Side-chain substitutions in a nanobody against an LpdD-like protein

The target is an LpdD-like chaperone-like domain-containing protein from Bacillaceae, possibly a single domain of it. Its site is mostly helical, with aromatic and aliphatic side chains lying among polar and charged ones.

Target sequence: MVKCEITRVGEDDLILVTGGTKPHIGAIVLCTWDGIQAHVVSHGLPHHKEEKLYIELAQLWCTTFKKNVVLTGGIHIDNATKEDIEMLVNKTWESFFLLMANNKVSIIK

Starting nanobody: QVQLQESGGGLVQPGGSLRLSCAASGTSIKGNVIGWYRQAPGKERELVASINKDGITIYAESVEGRFTISRDNVKNTLYLQMNSLKPEDTAMYYCRDFTRSSWGQGTQVTVSS

Predicted complex (target, then binder):
Amino acid sequence: MVKCEITRVGEDDLILVTGGTKPHIGAIVLCTWDGIQAHVVSHGLPHHKEEKLYIELAQLWCTTFKKNVVLTGGIHIDNATKEDIEMLVNKTWESFFLLMANNKVSIIK
Amino acid sequence: QVQLQESGGGLVQPGGSLRLSCAASGTSIKGNVIGWYRQAPGKERELVASINKDGITIYAESVEGRFTISRDNVKNTLYLQMNSLKPEDTAMYYCRDFTRSSWGQGTQVTVSS
């Protein structure tokens, strides 16, 4: 359905978000934390509309965890209806939210 | 069409409490990730708390232990209980349904003596 996978690159994160019937790359987003705010650079591939959503995901990760992140992947459904797209967006946020929850660690000293 | 309407903001003294509500219409919030953001003057909006369909929550570090997010699926309403309020909690608070990318109009919280 929708899958979010994380790879640590030192203190930075690389997140792969894929969904639909065929995995592919539709957008890439770099979000960097400078100590005060997030800075975003992105590129969407032609005929792919994931860029806006992926920017939102990367910004949220970056501002929440104060970490540099690269977020990429793609989502493809042939002949998607409006309902298919909404379900996909819902599944994307649910999967990403769970990744964020797993990443959040409370350290009690 | 999804509409979110926040309420419950106001002026409160440091150490006080407020309970924010976000009433949703036009869709059920039951199956969605939904949450609260805030924006102080001159700052970016930041996530305060969010909750998923199964009741799993995320809190910003600055509010953890003081704020509690909850939702009532029967009333289709999201809540934020804010305790031990501090001047730095002063901001416009927004409800967001992440699936619809929908935002409310916001409710102002001002913590001042």

Residues are numbered sequentially along each chain, not by an antibody scheme. Every structure and outcome here is a computed prediction, not a laboratory measurement. Each design makes one substitution in the binder and is compared with the current lead, initially the starting nanobody.

Problem: True or false: Tyr59Phe, in CDR2, changes predicted binding very little.

Solution: True. Binder residue 59 hydrogen-bonds to target Lys104 through its backbone, and phenylalanine does the same. The tyrosine hydroxyl appears dispensable, and the current lead stays.

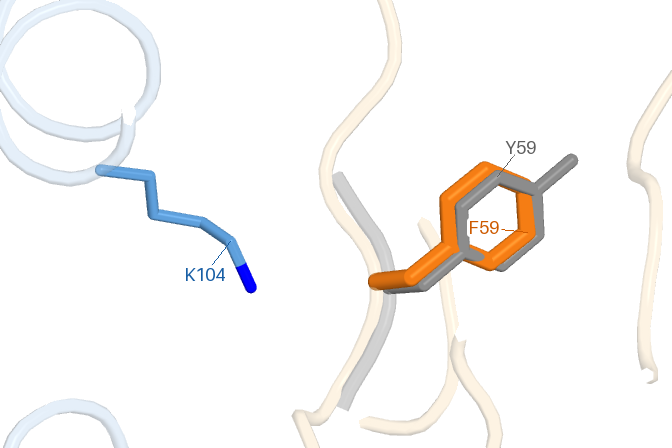
Tyr59Phe beside target Lys104, with the old side chain gray, the new one orange and target residues blue. These views use one predicted model apiece and draw its polar contacts as dashes; the text follows the consensus of the predictions, so the two can differ.

Problem: Is Asn52Ser, in CDR2, bad news for predicted binding?

Solution: No, it is neither good nor bad, and the current lead stands. Asparagine hydrogen-bonds to target Glu94 and rests against both it and Phe97, whereas the shorter serine only grazes Glu94. New packing of binder Val33 on target Glu94, and of binder Leu47 on target Phe97, may compensate.

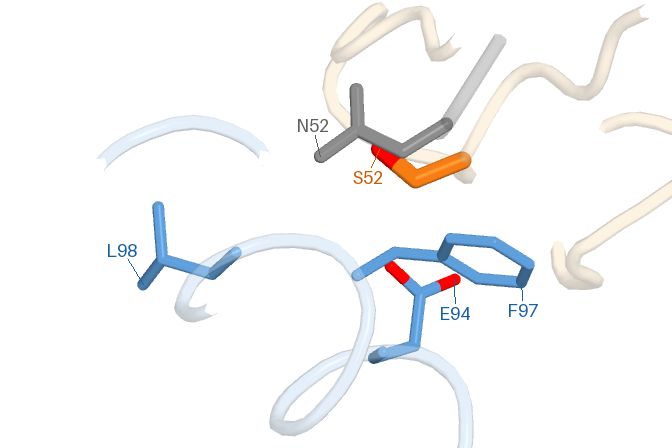
Asn52Ser with target Glu94, Phe97 and Leu98.

Problem: Does Ile58Trp, in CDR2, favour or disfavour binding in the model?

Solution: It disfavours it and is dropped. Isoleucine fits against a nonpolar patch of target Phe97, Met100 and Ala101. Tryptophan keeps the first two but trades Ala101 for Thr64, while binder Asn32 and Asn52 lose their hydrogen bonds to target Asn90 and Glu94. Despite some new contacts nearby, the large ring probably disturbs the fit.

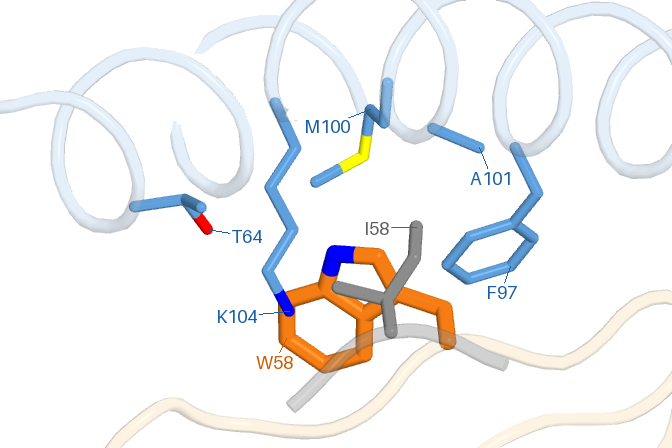
Ile58Trp with target Thr64, Phe97, Met100, Ala101 and Lys104.

Problem: Does Arg100Gln, in CDR3, weaken or strengthen predicted binding?

Solution: Neither; it holds steady, and arginine stays. Arginine only brushes target Glu86, and glutamine makes no lasting contact. Binder Thr99 also loses its hydrogen bond to target Asn90, at no evident cost. The positive charge seems to contribute little here.

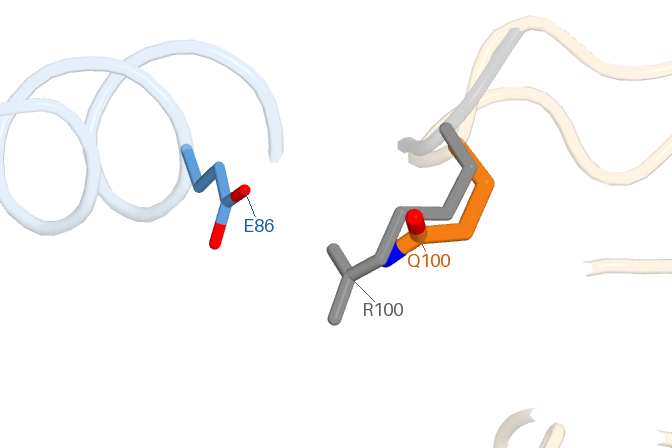
Arg100Gln near target Glu86.

Problem: Label Ile58Arg, in CDR2, as a gain, a loss or neutral for predicted binding.

Solution: A large loss, so it is discarded. The model cannot place this binder with confidence, so its contacts are unknown. A long, charged side chain is plausibly a poor replacement for isoleucine against the target's nonpolar Phe97, Met100 and Ala101.

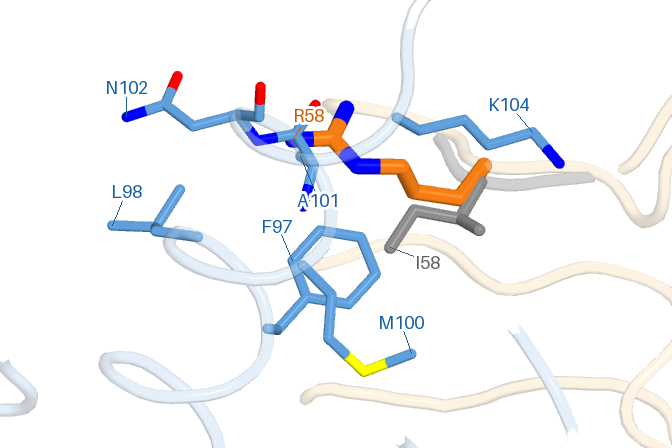
Ile58Arg laid onto the earlier design's pose, with target Phe97, Met100, Ala101 and Lys104 among the residues drawn.

Problem: With Lys53Glu in CDR2, would the modelled complex be more or less stable?

Solution: Less stable, so lysine stays. Lysine lies against target Glu94. Glutamate forms a salt bridge with target Lys91 but brings another negative charge near Glu94, which binder Asp54 already approaches. The binder shifts, and its Asn32 loses the hydrogen bond to target Asn90. Repulsion may outweigh the new bridge.

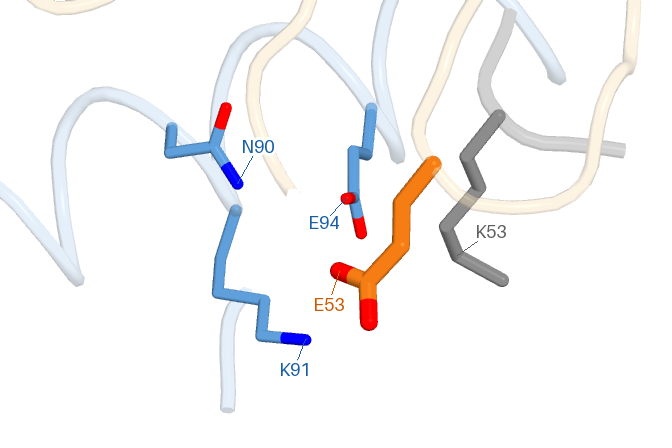
Lys53Glu with target Asn90, Lys91 and Glu94.

Problem: True or false: Val33Ala, in CDR1, changes predicted binding very little.

Solution: False; it deteriorates, and valine is kept. Valine nestles against target Trp93 and Phe97. Alanine retains Phe97 and gains a backbone hydrogen bond to target Glu94, but no longer reaches Trp93. Removing two methyl groups probably leaves this aromatic surface poorly covered.

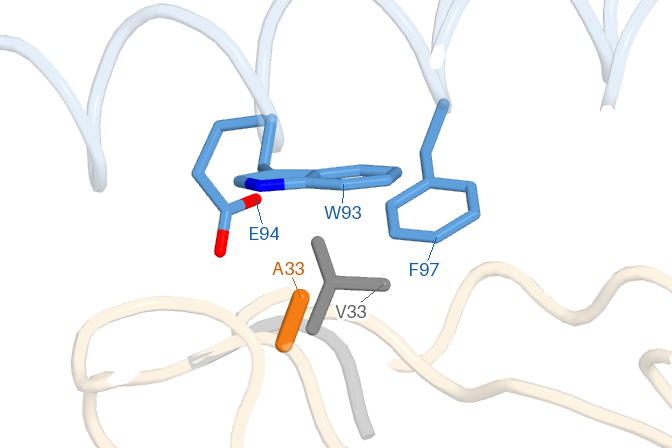
Val33Ala with target Trp93, Glu94 and Phe97.

Problem: Is Ser101Gly, in CDR3, bad news for predicted binding?

Solution: No, nor is it good news, and the current lead remains. Serine scarcely meets target Glu56, and glycine has no stable partner. A few contacts appear elsewhere without net benefit, so this side chain looks peripheral.

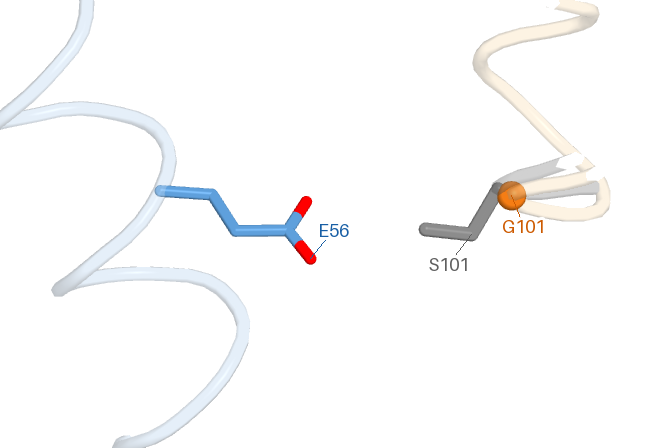
Ser101Gly near target Glu56.

Problem: Does Val33Tyr, in CDR1, favour or disfavour binding in the model?

Solution: It strongly disfavours it and is set aside. Tyrosine touches target Trp93 and Glu94 but gives up valine's contact with Phe97. Binder Asn52 loses its hold on target Glu94, although binder Lys53 now forms a salt bridge there. The ring may be too bulky for the space.

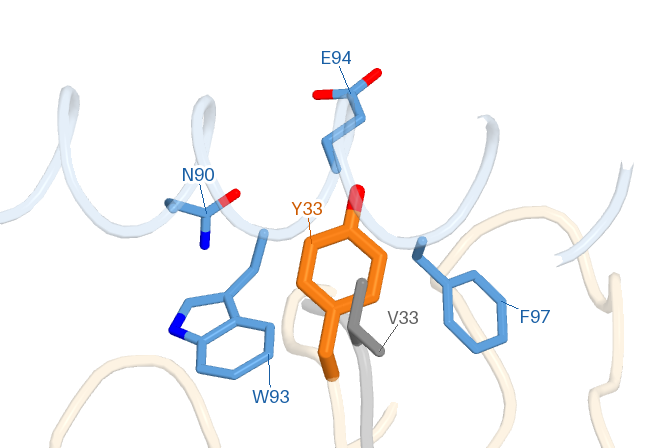
Val33Tyr with target Asn90, Trp93, Glu94 and Phe97.

Problem: Does Thr99Asn, in CDR3, weaken or strengthen predicted binding?

Solution: It strengthens it, and this design becomes the current lead. Both residues hydrogen-bond to target Asn90, but asparagine leans on target Trp93 where threonine leaned on Asn90. Binder Phe98 now reaches target Leu60, and the binder's framework Glu44 meets target Gln37 and hydrogen-bonds to the Ala38 backbone. Binder Gly31, Asn32 and Asn52 lose hydrogen bonds, so the benefit may come from a broader reseating of the interface.

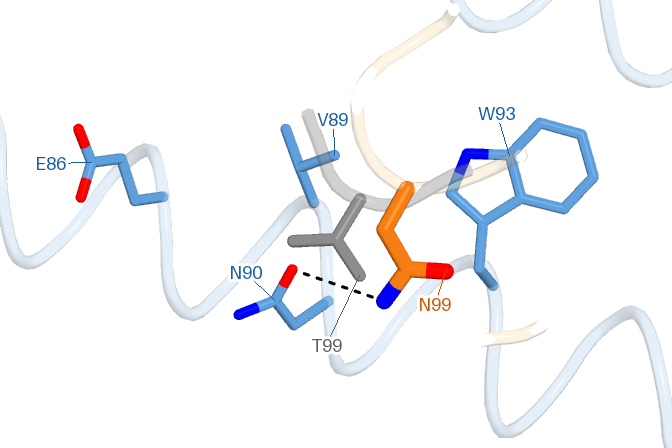
Thr99Asn with target Glu86, Val89, Asn90 and Trp93.

Problem: Label Val33Ile, in CDR1 of the lead carrying Asn99, as a gain, a loss or neutral for predicted binding.

Solution: Neutral, so valine stays. Isoleucine, also branched and nonpolar, covers the same target Trp93 and Phe97, and its extra carbon seems to be tolerated. Binder Arg100 loses a hydrogen bond that it makes to target Asn90 in this lead, without apparent penalty.

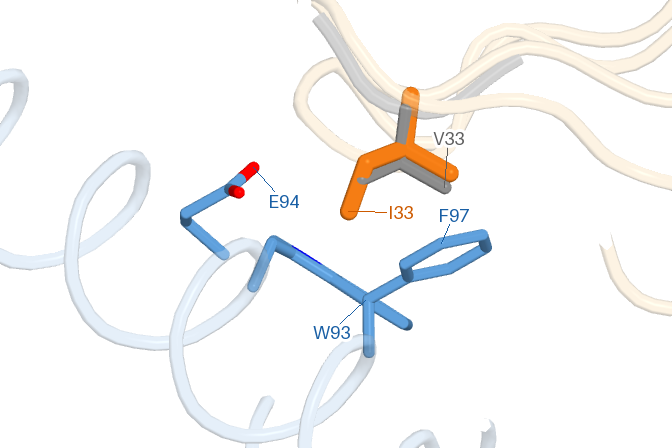
Val33Ile with target Trp93, Glu94 and Phe97.

Problem: If Val33Ala went into this lead, would the modelled complex be more or less stable?

Solution: Much less stable, and the current lead is unchanged. Alanine loses target Trp93 and hardly reaches Phe97. Binder Ser50 now touches target Phe97, but apparently cannot replace valine's hydrophobic packing against both rings.

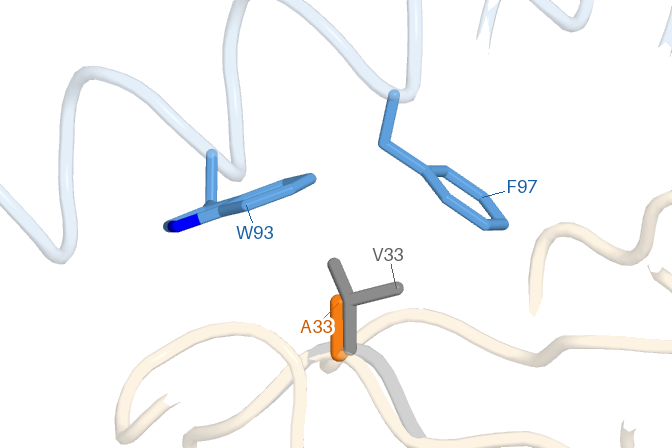
Val33Ala with target Trp93 and Phe97.

Problem: True or false: Phe98Trp, in CDR3, changes predicted binding very little.

Solution: True, and it is not adopted. Tryptophan keeps phenylalanine's packing on target Leu60 and Trp93 and its backbone hydrogen bond to Trp93, and extends to target Phe97 and Met100. However, binder Val33 loses target Trp93, and hydrogen bonds are both made and broken elsewhere. These changes may cancel out.

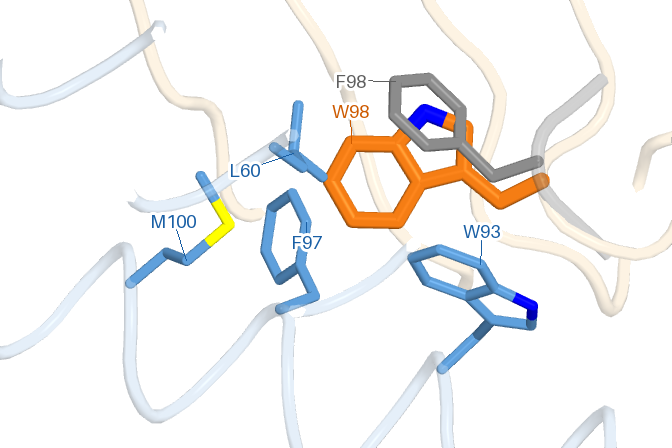
Phe98Trp with target Leu60, Trp93, Phe97 and Met100.

Problem: Is Val33Tyr bad news for predicted binding in the lead carrying Asn99?

Solution: Yes, very bad news, and valine remains. Tyrosine touches target Trp93 and Phe97 just as valine does, so the contacts do not explain the drop. Crowding is a possibility, since touching the same residues need not mean fitting them equally well.

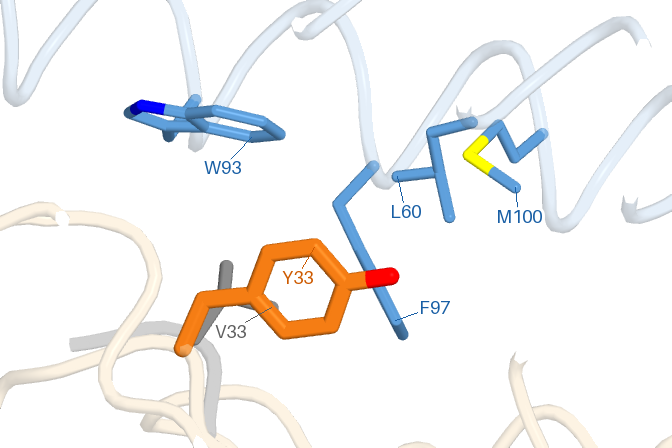
Val33Tyr with target Leu60, Trp93, Phe97 and Met100.

Problem: Does Phe98Asn, in CDR3, favour or disfavour binding in the model?

Solution: It favours it, and the current lead now carries Asn98 and Asn99. Asparagine gives up target Leu60 but keeps both the packing and the backbone hydrogen bond with target Trp93. Binder Asn52 regains its hydrogen bond to target Glu94, while binder Ser101 loses one to target Glu56. The contacts do not fully explain the gain, but an aromatic ring seems unnecessary here.

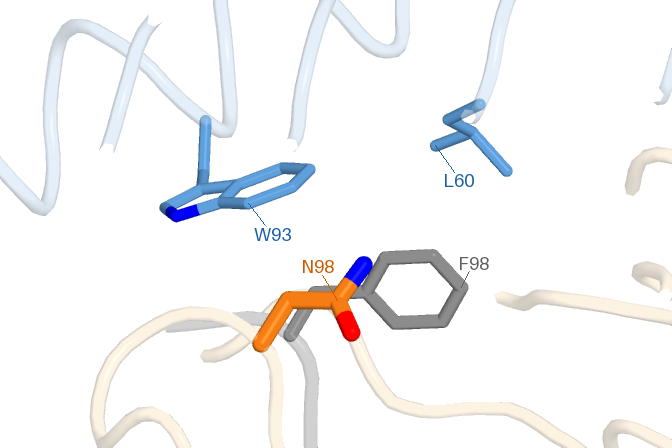
Phe98Asn with target Leu60 and Trp93.

Problem: Does Val33Ala weaken or strengthen predicted binding alongside Asn98 and Asn99?

Solution: It weakens it and is not kept. Alanine holds on to target Phe97 but again misses Trp93. Binder Tyr37 parts from target Leu60, and binder Asn52 and Lys53 lose their contacts with target Glu94, suggesting that valine helps seat the surrounding interface.

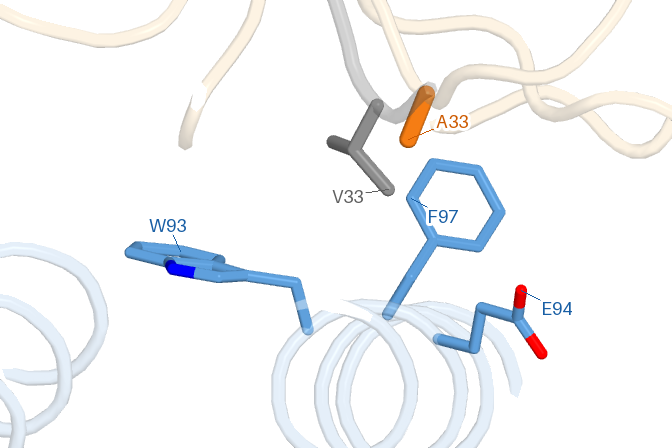
Val33Ala with target Trp93, Glu94 and Phe97.

Problem: Label Tyr59Asp, in CDR2, as a gain, a loss or neutral for predicted binding.

Solution: Neutral, so tyrosine stays. The backbone hydrogen bond to target Lys104 persists, and aspartate forms no salt bridge with that lysine. As with phenylalanine, the main chain seems to do the work.

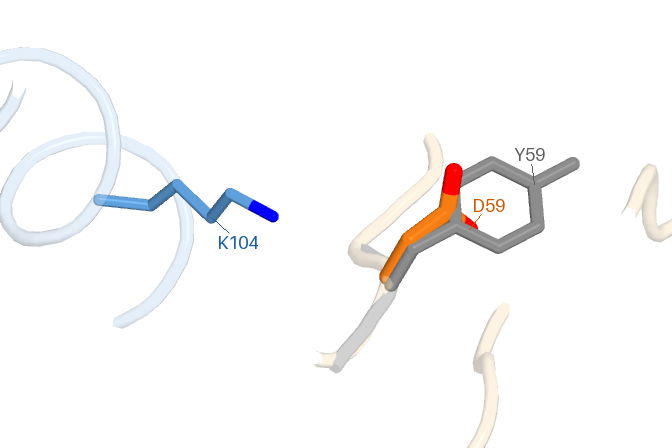
Tyr59Asp beside target Lys104.

The best design overall carries Thr99Asn and Phe98Asn. It is predicted to bind far better than the starting nanobody, with a confidently modelled interface.

Final nanobody: QVQLQESGGGLVQPGGSLRLSCAASGTSIKGNVIGWYRQAPGKERELVASINKDGITIYAESVEGRFTISRDNVKNTLYLQMNSLKPEDTAMYYCRDNNRSSWGQGTQVTVSS

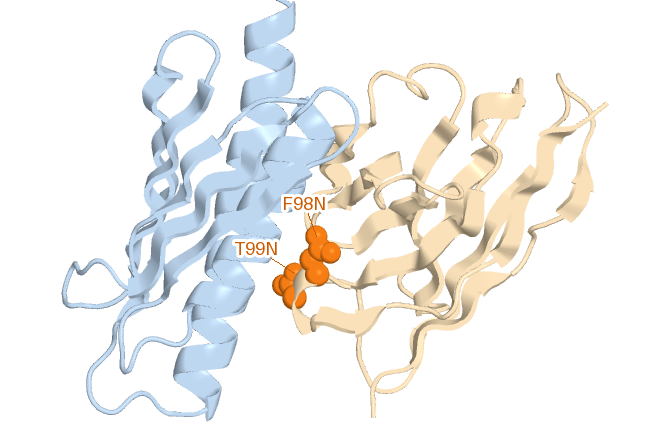
The whole final complex, with the target pale blue, the binder pale orange and the side chains that differ from the start as orange spheres.

The predictions favour compact, branched, nonpolar side chains against this target's exposed rings. Binder position 33 needs valine or isoleucine to cover target Trp93 and Phe97, and position 58 does best with isoleucine against target Phe97, Met100 and Ala101. In CDR3, asparagine is favoured at both 98 and 99, resting on target Trp93, with a backbone hydrogen bond from 98 to Trp93 and a hydrogen bond from 99 to target Asn90.

Around this core, the final model has binder Tyr37 and Leu47 on target Leu60, and salt bridges from binder Arg96, Glu46 and Glu64 to target Glu56, Lys66 and Lys104 respectively, though none of these binder residues was varied. Binder positions 52, 59, 100 and 101 tolerate the substitutions tried. The predictions argue against alanine or tyrosine at binder position 33, tryptophan or arginine at 58, and glutamate at 53, where it faces the target's own Glu94.